# Reshaping a nanobody against a DUF3892 domain

A cysteine closes the chain of this target, a DUF3892 domain-containing protein from Cytophagales. It lies in a loop beside a proline and an aspartate, and nearby strands add an arginine and two aromatic residues to the site. The binder is a 125-residue nanobody. Every structure and every change in binding described here comes from a computer model judging predicted interfaces, with nothing measured.

Target sequence: MARRQVKCTTKDSMKEVTHVGGQDNYGIRFYESEPDAIHHIENGIHTYFTYADGHQAEVNVVIINGRKHLRTSSDGTTRNNLSKLPDC

Starting nanobody: QVQLQESGGGLVQAGGSLRLSCAASGRTFSLYIMGWFRKAPGKEREFVAAINVIGDKTYYADSVKGRFAFSRDNAKNTVYLQMNSLKPEDTAVYYCVASFGFNSESRDSKDYDYWGQGTQVTVSS

Predicted structure:
Amino acid sequence: MARRQVKCTTKDSMKEVTHVGGQDNYGIRFYESEPDAIHHIENGIHTYFTYADGHQAEVNVVIINGRKHLRTSSDGTTRNNLSKLPDC
Amino acid sequence: QVQLQESGGGLVQAGGSLRLSCAASGRTFSLYIMGWFRKAPGKEREFVAAINVIGDKTYYADSVKGRFAFSRDNAKNTVYLQMNSLKPEDTAVYYCVASFGFNSESRDSKDYDYWGQGTQVTVSS
């Protein structure tokens, strides 16, 4: 199990996150699809967080309109702080 | 692991154009951000350009913006730097660089893990 800081995201033309990238607590860089990250979270394989302005936010799986998405703990259903991260 | 090989450098008169190429070998080229740095005599290495993983956003140093165009061809594992309106101050060794799982907007040379050997560009007045 690694604790992964998400530092960048790839977005599609609708501004939805398709991939997450960053570095884990062992210094290992990662880049993976949103479905793979969802799988890792739901099965307790990895935990993911963002860090900005001295604050961490956990990345969780949420259901919006019947589909699974990644969102930070501060996002609720209407915000998407992951999509505002720099492009990978 | 990725290995980078630049080509296309040479001597050109001011106002001219060159196209640099960087061929990548190794697996997963399509997962890397790519960039260019340059080193002129008596100066520190300078960020020139970067391109994100999917190739739809490019970032340029102010000194080259509007004159240089960076593109990638993931099917050919190659990136290109089209350099137009060249000036003597563009004279430098140009290095192709790559990184994995990182912010493509970064201009810090320490954020790029893989470096080519460099290709010389000389712009005469």

Residues are numbered sequentially along each chain, not by an antibody scheme. Each trial replaces one or two residues in the binder's three binding loops, CDR1 to CDR3, and is compared with the running best, which at first is the starting nanobody.

## Trial 1: G101Q

What happens when Gly101 in CDR3 becomes glutamine?

The replacement is predicted to be strongly deleterious. The glycine makes a backbone hydrogen bond with the target's Gly22, whereas the glutamine variant cannot be placed reliably. Such a close approach between backbones may leave little room for a side chain.

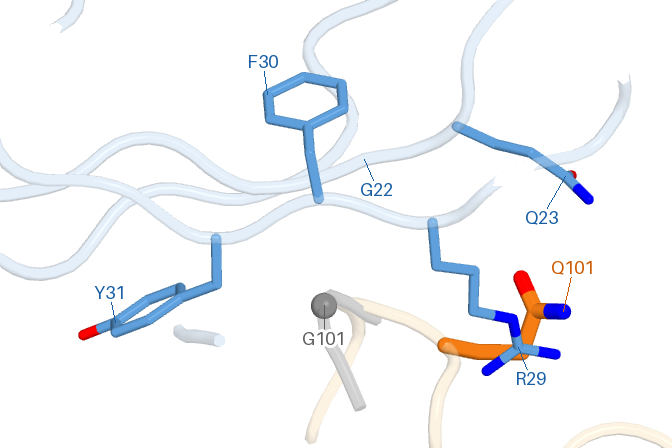
G101Q is laid onto the earlier pose, with the old side chain gray, the new one orange and target residues Gly22, Gln23, Arg29, Phe30 and Tyr31 blue. Here and below, any dashes link polar atoms that lie close in one sampled model; the discussion ignores those that don't recur across predictions.

## Trial 2: K57S and F102Y

How do serine at 57 in CDR2 and tyrosine at 102 in CDR3 fare together?

The pair underperforms in silico. Lys57 forms a salt bridge with the target's Asp87, which the short, neutral serine only grazes. The binder repositions, and Tyr102 reaches target Lys7, Cys8 and Gly22 as well as Arg29, which Phe102 already touches. The lost salt bridge may outweigh this wider contact, though the two replacements cannot be separated.

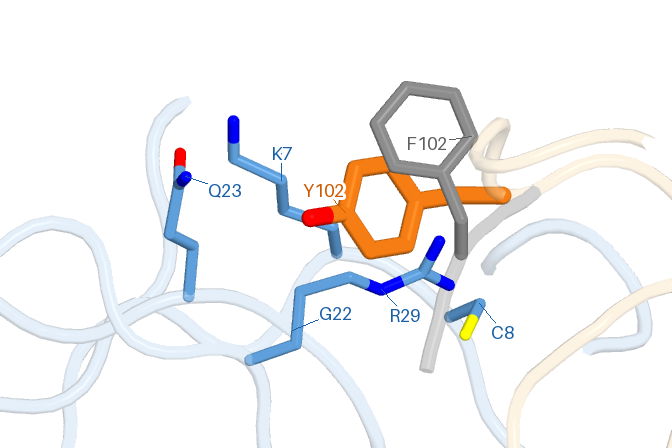
F102Y is shown with target Lys7, Cys8, Gly22, Gln23 and Arg29.

## Trial 3: D113G

What follows from turning Asp113 in CDR3 into glycine?

The modelled interaction gets stronger, and this becomes the running best. The aspartate's salt bridge to target Arg29 disappears, and the glycine makes no lasting contact. The binder settles differently: its Tyr32 now lies against Arg29, its Gly101 backbone bonds to that arginine, and its Ile54 meets target Tyr31. In exchange, binder Ser99 loses its bond to Arg29, Phe100 leaves Tyr31, and Lys57 sits less snugly against target Asp87. The salt bridge may have been holding the binder in a less favorable position.

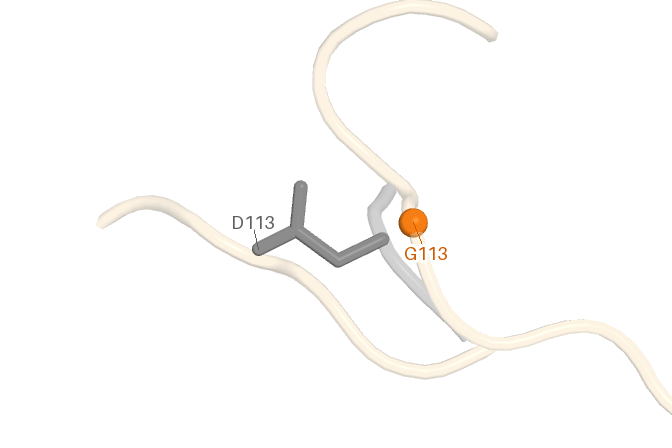
D113G is shown with the old binder laid onto the new pose and no target residue near enough to draw.

## Trial 4: S104R

How does arginine do in place of Ser104 in CDR3?

It is expected to hurt badly. The serine hydrogen-bonds to both the backbone and the side chain of target Asp87, while the arginine variant has no dependable predicted arrangement. A positive charge might seem to suit an aspartate, but this side chain is probably too long for such close bonding.

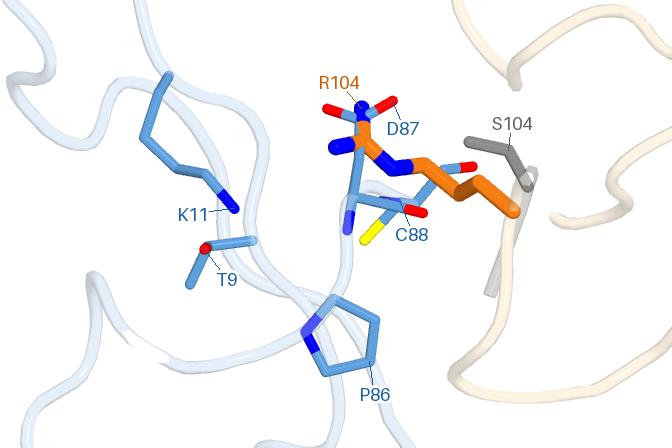
S104R is laid onto the earlier pose near target Thr9, Lys11, Pro86, Asp87 and Cys88.

## Trial 5: V53I and S104L

What comes of isoleucine at 53 in CDR2 with leucine at 104?

The modelled interaction gets weaker. Ile53 keeps the valine's contacts with target Tyr31 and Cys88, including the backbone bond to the cysteine. Leu104 gives up the serine's hydrogen bonds to target Asp87, and binder Asn52 trades its own bond to Asp87 for contact with Cys88. The leucine is the likelier cause, though it is not tested alone.

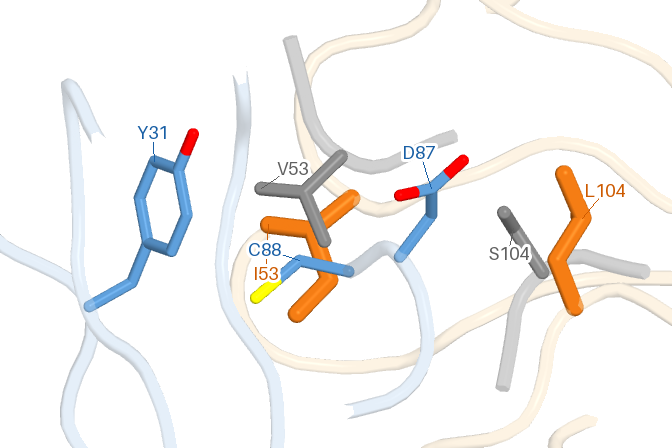
V53I and S104L appear with target Tyr31, Asp87 and Cys88.

## Trial 6: I33L

What if Ile33 in CDR1 becomes its isomer, leucine?

This variant underperforms by a wide margin in silico. Ile33 rests against the target's Cys88, and with leucine the model finds no convincing complex. Both side chains are hydrophobic and equal in size, so the position of the branch probably matters.

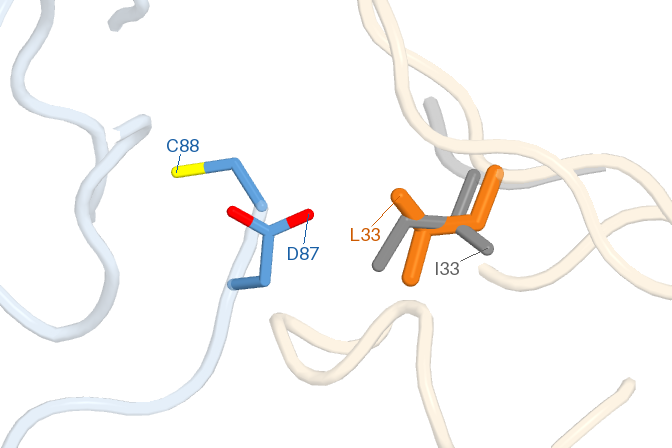
I33L is shown beside target Asp87 and Cys88.

## Trial 7: V53A and F102Y

How does alanine at 53 combine with tyrosine at 102?

The combination is predicted to be highly deleterious, and its placement is uncertain. In the running best, Val53 touches target Tyr31 and Cys88, while Phe102 now covers target Lys7, Cys8, Gly22 and Arg29, so that wider reach needs no tyrosine. Alanine removes hydrophobic bulk and tyrosine adds a hydroxyl that needs space. Either could be responsible.

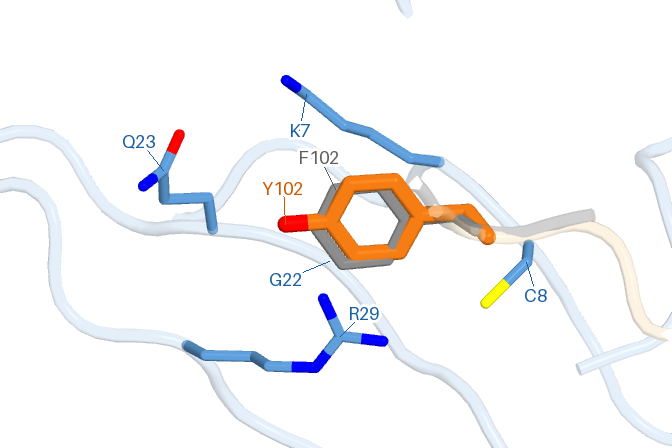
F102Y is drawn among target Lys7, Cys8, Gly22, Gln23 and Arg29.

## Trial 8: N103W

What does tryptophan do in place of Asn103 in CDR3?

It makes the modelled interaction much weaker. Both residues lie against the target's Pro86, so the contacts do not explain the drop. The large ring gains no new partner and may strain the loop.

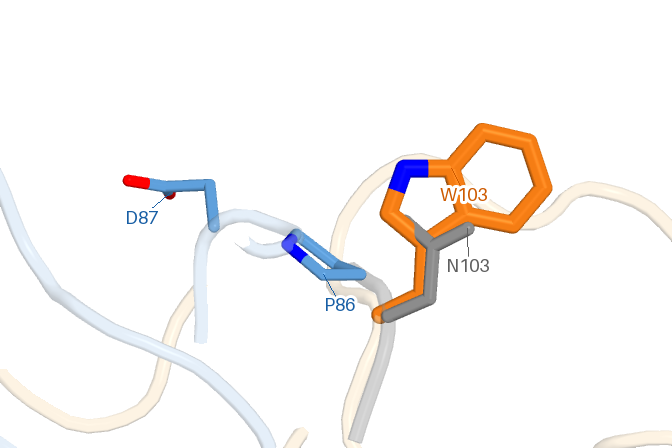
N103W is shown next to target Pro86 and Asp87.

## Trial 9: D111A

What is the effect of alanine in place of Asp111 in CDR3?

The replacement is predicted to be neutral and is not kept. Neither residue has a persistent contact with the target, which probably explains why the charge is dispensable.

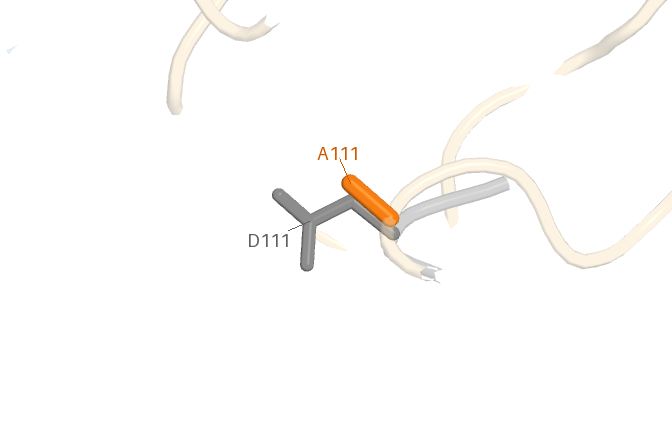
D111A is shown with no target residue within drawing range.

## Trial 10: V53S and N103Y

Where do serine at 53 and tyrosine at 103 leave the design?

Together they are expected to hurt greatly. Val53 normally meets target Tyr31 and Cys88, and Asn103 meets target Pro86, but this variant cannot be positioned with confidence. Serine makes a hydrophobic spot polar, and tyrosine brings a ring where tryptophan has already fared poorly. Both may contribute.

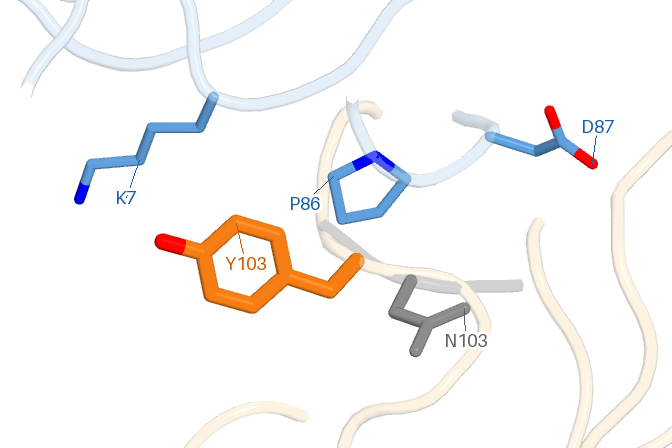
N103Y appears with target Lys7, Pro86 and Asp87.

## Trial 11: G101N

How does asparagine compare with glycine at 101?

Asparagine underperforms in silico. The backbone hydrogen bond to target Arg29 survives, so no lost contact accounts for the result. Taken with the glutamine trial, it suggests that the loop needs glycine's small size or backbone freedom.

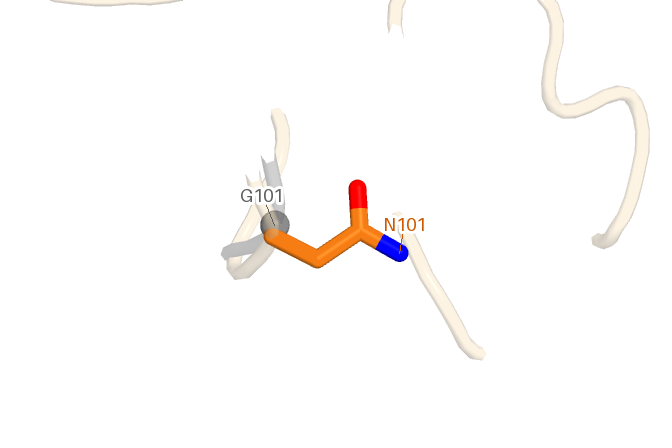
G101N is shown without target residues, none being close enough to draw.

## Trial 12: Y32I and I33D

What happens with isoleucine at 32 and aspartate at 33 in CDR1?

A large loss of binding is predicted, with no trustworthy pose. The pair removes the Tyr32 ring from target Arg29 and puts a charge where Ile33 meets target Cys88. Both are plausible causes, since an aromatic face suits arginine and burying an aspartate is costly.

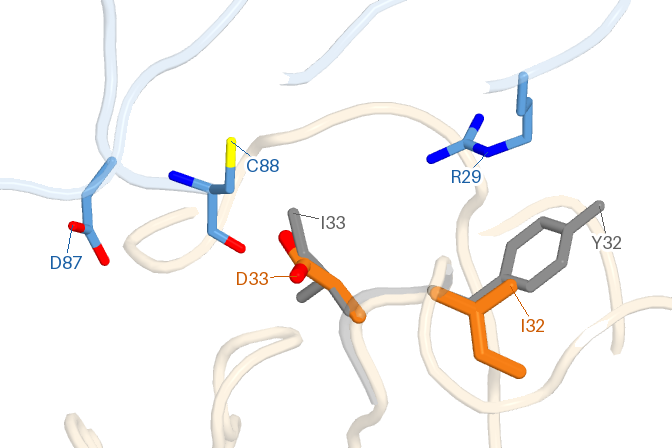
Y32I and I33D are laid onto the earlier pose near target Arg29, Asp87 and Cys88.

## Trial 13: Y32E

What about glutamate at 32 on its own?

The modelled interaction becomes far weaker. Tyr32 lies against target Arg29, but the glutamate forms no lasting contact despite its complementary charge. A new bond from binder Lys57 to the backbone of target Lys11 does not compensate. The arginine seems to favor a ring here over an acid.

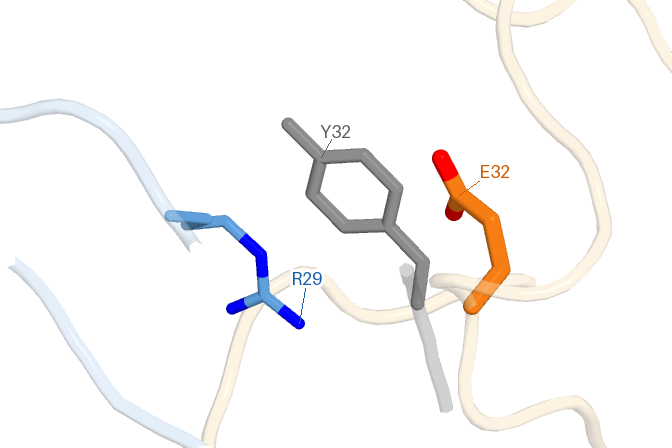
Y32E is shown with target Arg29.

## Trial 14: I54A

What does shortening Ile54 in CDR2 to alanine do?

The variant performs about the same in silico and is not carried forward. Isoleucine touches target Thr10 and Tyr31, which alanine hardly reaches, so those contacts appear to contribute little.

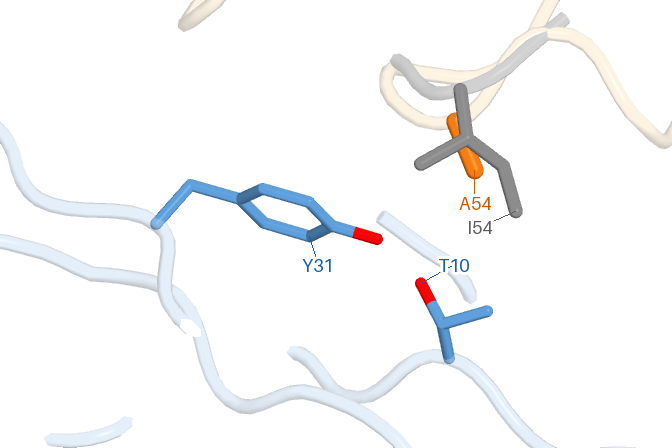
I54A is drawn beside target Thr10 and Tyr31.

## Trial 15: N52G

How does the design respond to glycine in place of Asn52 in CDR2?

The predicted effect is neutral, and the running best stands. The asparagine's hydrogen bond to target Asp87 goes, and glycine only brushes target Cys88. Binder Tyr59 bonds to Asp87 instead, and Phe102 reaches target Gln23, while binder Glu105 comes near the like-charged Asp87. These gains and costs may cancel.

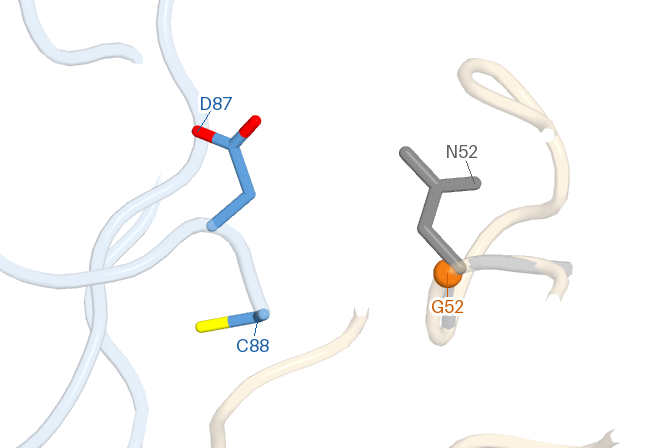
N52G appears with target Asp87 and Cys88.

## Trial 16: V53P

What results from proline at 53?

It is expected to hurt severely, and the model settles on no reliable complex. Val53 touches target Tyr31 and Cys88 and shares a backbone hydrogen bond with the cysteine. Proline lacks an amide hydrogen and restricts the backbone, so it could disrupt both the bond and the fit.

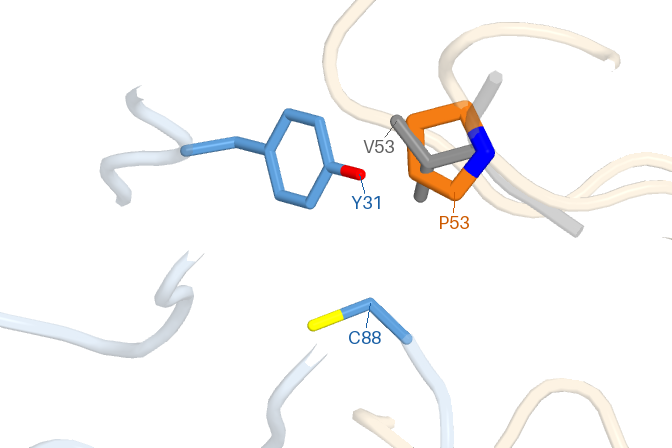
V53P is shown with target Tyr31 and Cys88.

## Trial 17: L31I and N52A

How do isoleucine at 31 in CDR1 and alanine at 52 fare together?

The pair outperforms the running best in silico and takes its place. Binder Ile31 keeps leucine's backbone bond to target Arg29 and its contacts with Arg29 and Tyr31, but leaves target Phe30. As with glycine at 52, binder Tyr59 takes over the bond to target Asp87 and Glu105 draws near that acid. Binder Lys57 also nestles against Asp87 again. This rearrangement may help, but neither replacement can be credited alone.

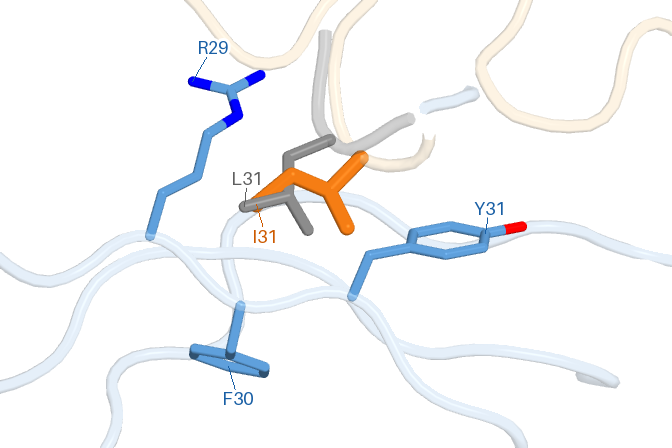
L31I is shown with target Arg29, Phe30 and Tyr31.

## Trial 18: I54A

What does alanine at 54 do in a design carrying L31I, N52A and D113G?

Here it is predicted to be beneficial, and it joins the running best. As before, contact with target Thr10 and Tyr31 nearly vanishes, so the contacts do not explain the gain. The same replacement was neutral earlier, which suggests that its value depends on the residues at 31 and 52.

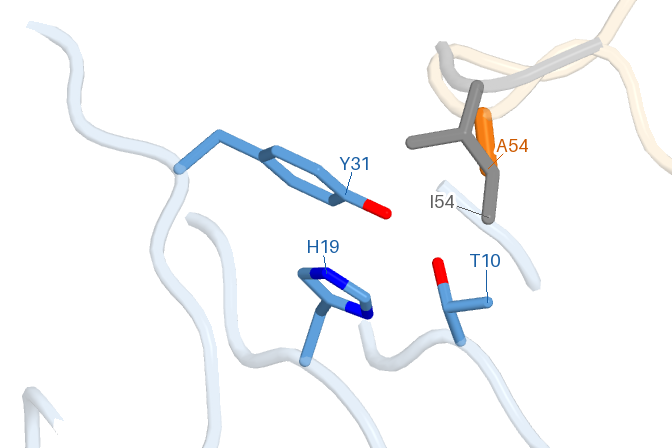
I54A appears with target Thr10, His19 and Tyr31.

## Trial 19: F102M and E105R

What comes of methionine at 102 with arginine at 105 in CDR3?

The pair underperforms heavily in silico. Of the four target residues that Phe102 covers, Met102 keeps only Arg29. Arg105 removes the like-charge pairing with target Asp87 but finds no partner. The binder moves, so that its Ser99 and Phe100 engage Arg29 while its Ile31 and Tyr32 let go, and its Asp56 approaches Asp87. Losing the ring is a plausible cause, though the replacements are not tested separately.

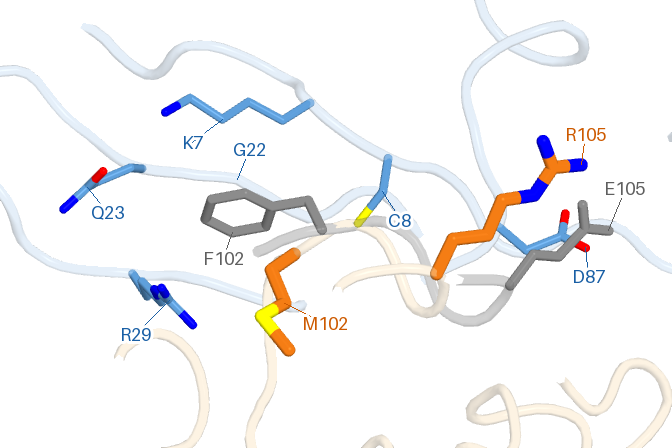
F102M and E105R are shown with target Lys7, Cys8, Gly22, Gln23, Arg29 and Asp87.

## The overall best design

The design from trial 18 carries L31I, N52A, I54A and D113G. It far outperforms the starting nanobody in silico, and its interface is predicted with confidence.

Final nanobody: QVQLQESGGGLVQAGGSLRLSCAASGRTFSIYIMGWFRKAPGKEREFVAAIAVAGDKTYYADSVKGRFAFSRDNAKNTVYLQMNSLKPEDTAVYYCVASFGFNSESRDSKDYGYWGQGTQVTVSS

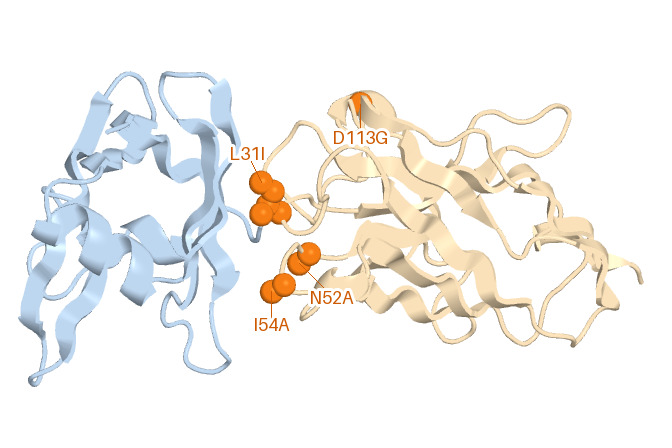
The final complex shows the target in pale blue, the binder in pale orange and the side chains that differ from the start as orange spheres.

## What does this target want from a binder?

Around the target's Arg29, the predictions favor aromatic rings and backbone hydrogen bonds. Binder Tyr32 and Phe102 supply the rings, with Phe102 also covering target Lys7, Cys8 and Gly22, while the backbones of Ile31, Phe100 and Gly101 supply the bonds. Acids at binder positions 32 and 113 are disfavored, even when a salt bridge forms.

At the target's Tyr31 and Cys88, the models favor branched hydrophobic side chains: binder Ile31 against the tyrosine, Ile33 against the cysteine and Val53 against both. Target Asp87 is served by binder Ser104, Tyr59 and Lys57, which offer hydrogen bonds and a positive charge. Alanine suits binder positions 52 and 54 in the final combination.

The predictions argue against glutamine or asparagine at binder position 101, large rings at 103, bulky side chains at 104, proline at 53 and even leucine at 33. They favor keeping these close-fitting residues and seeking gains by trimming side chains around them.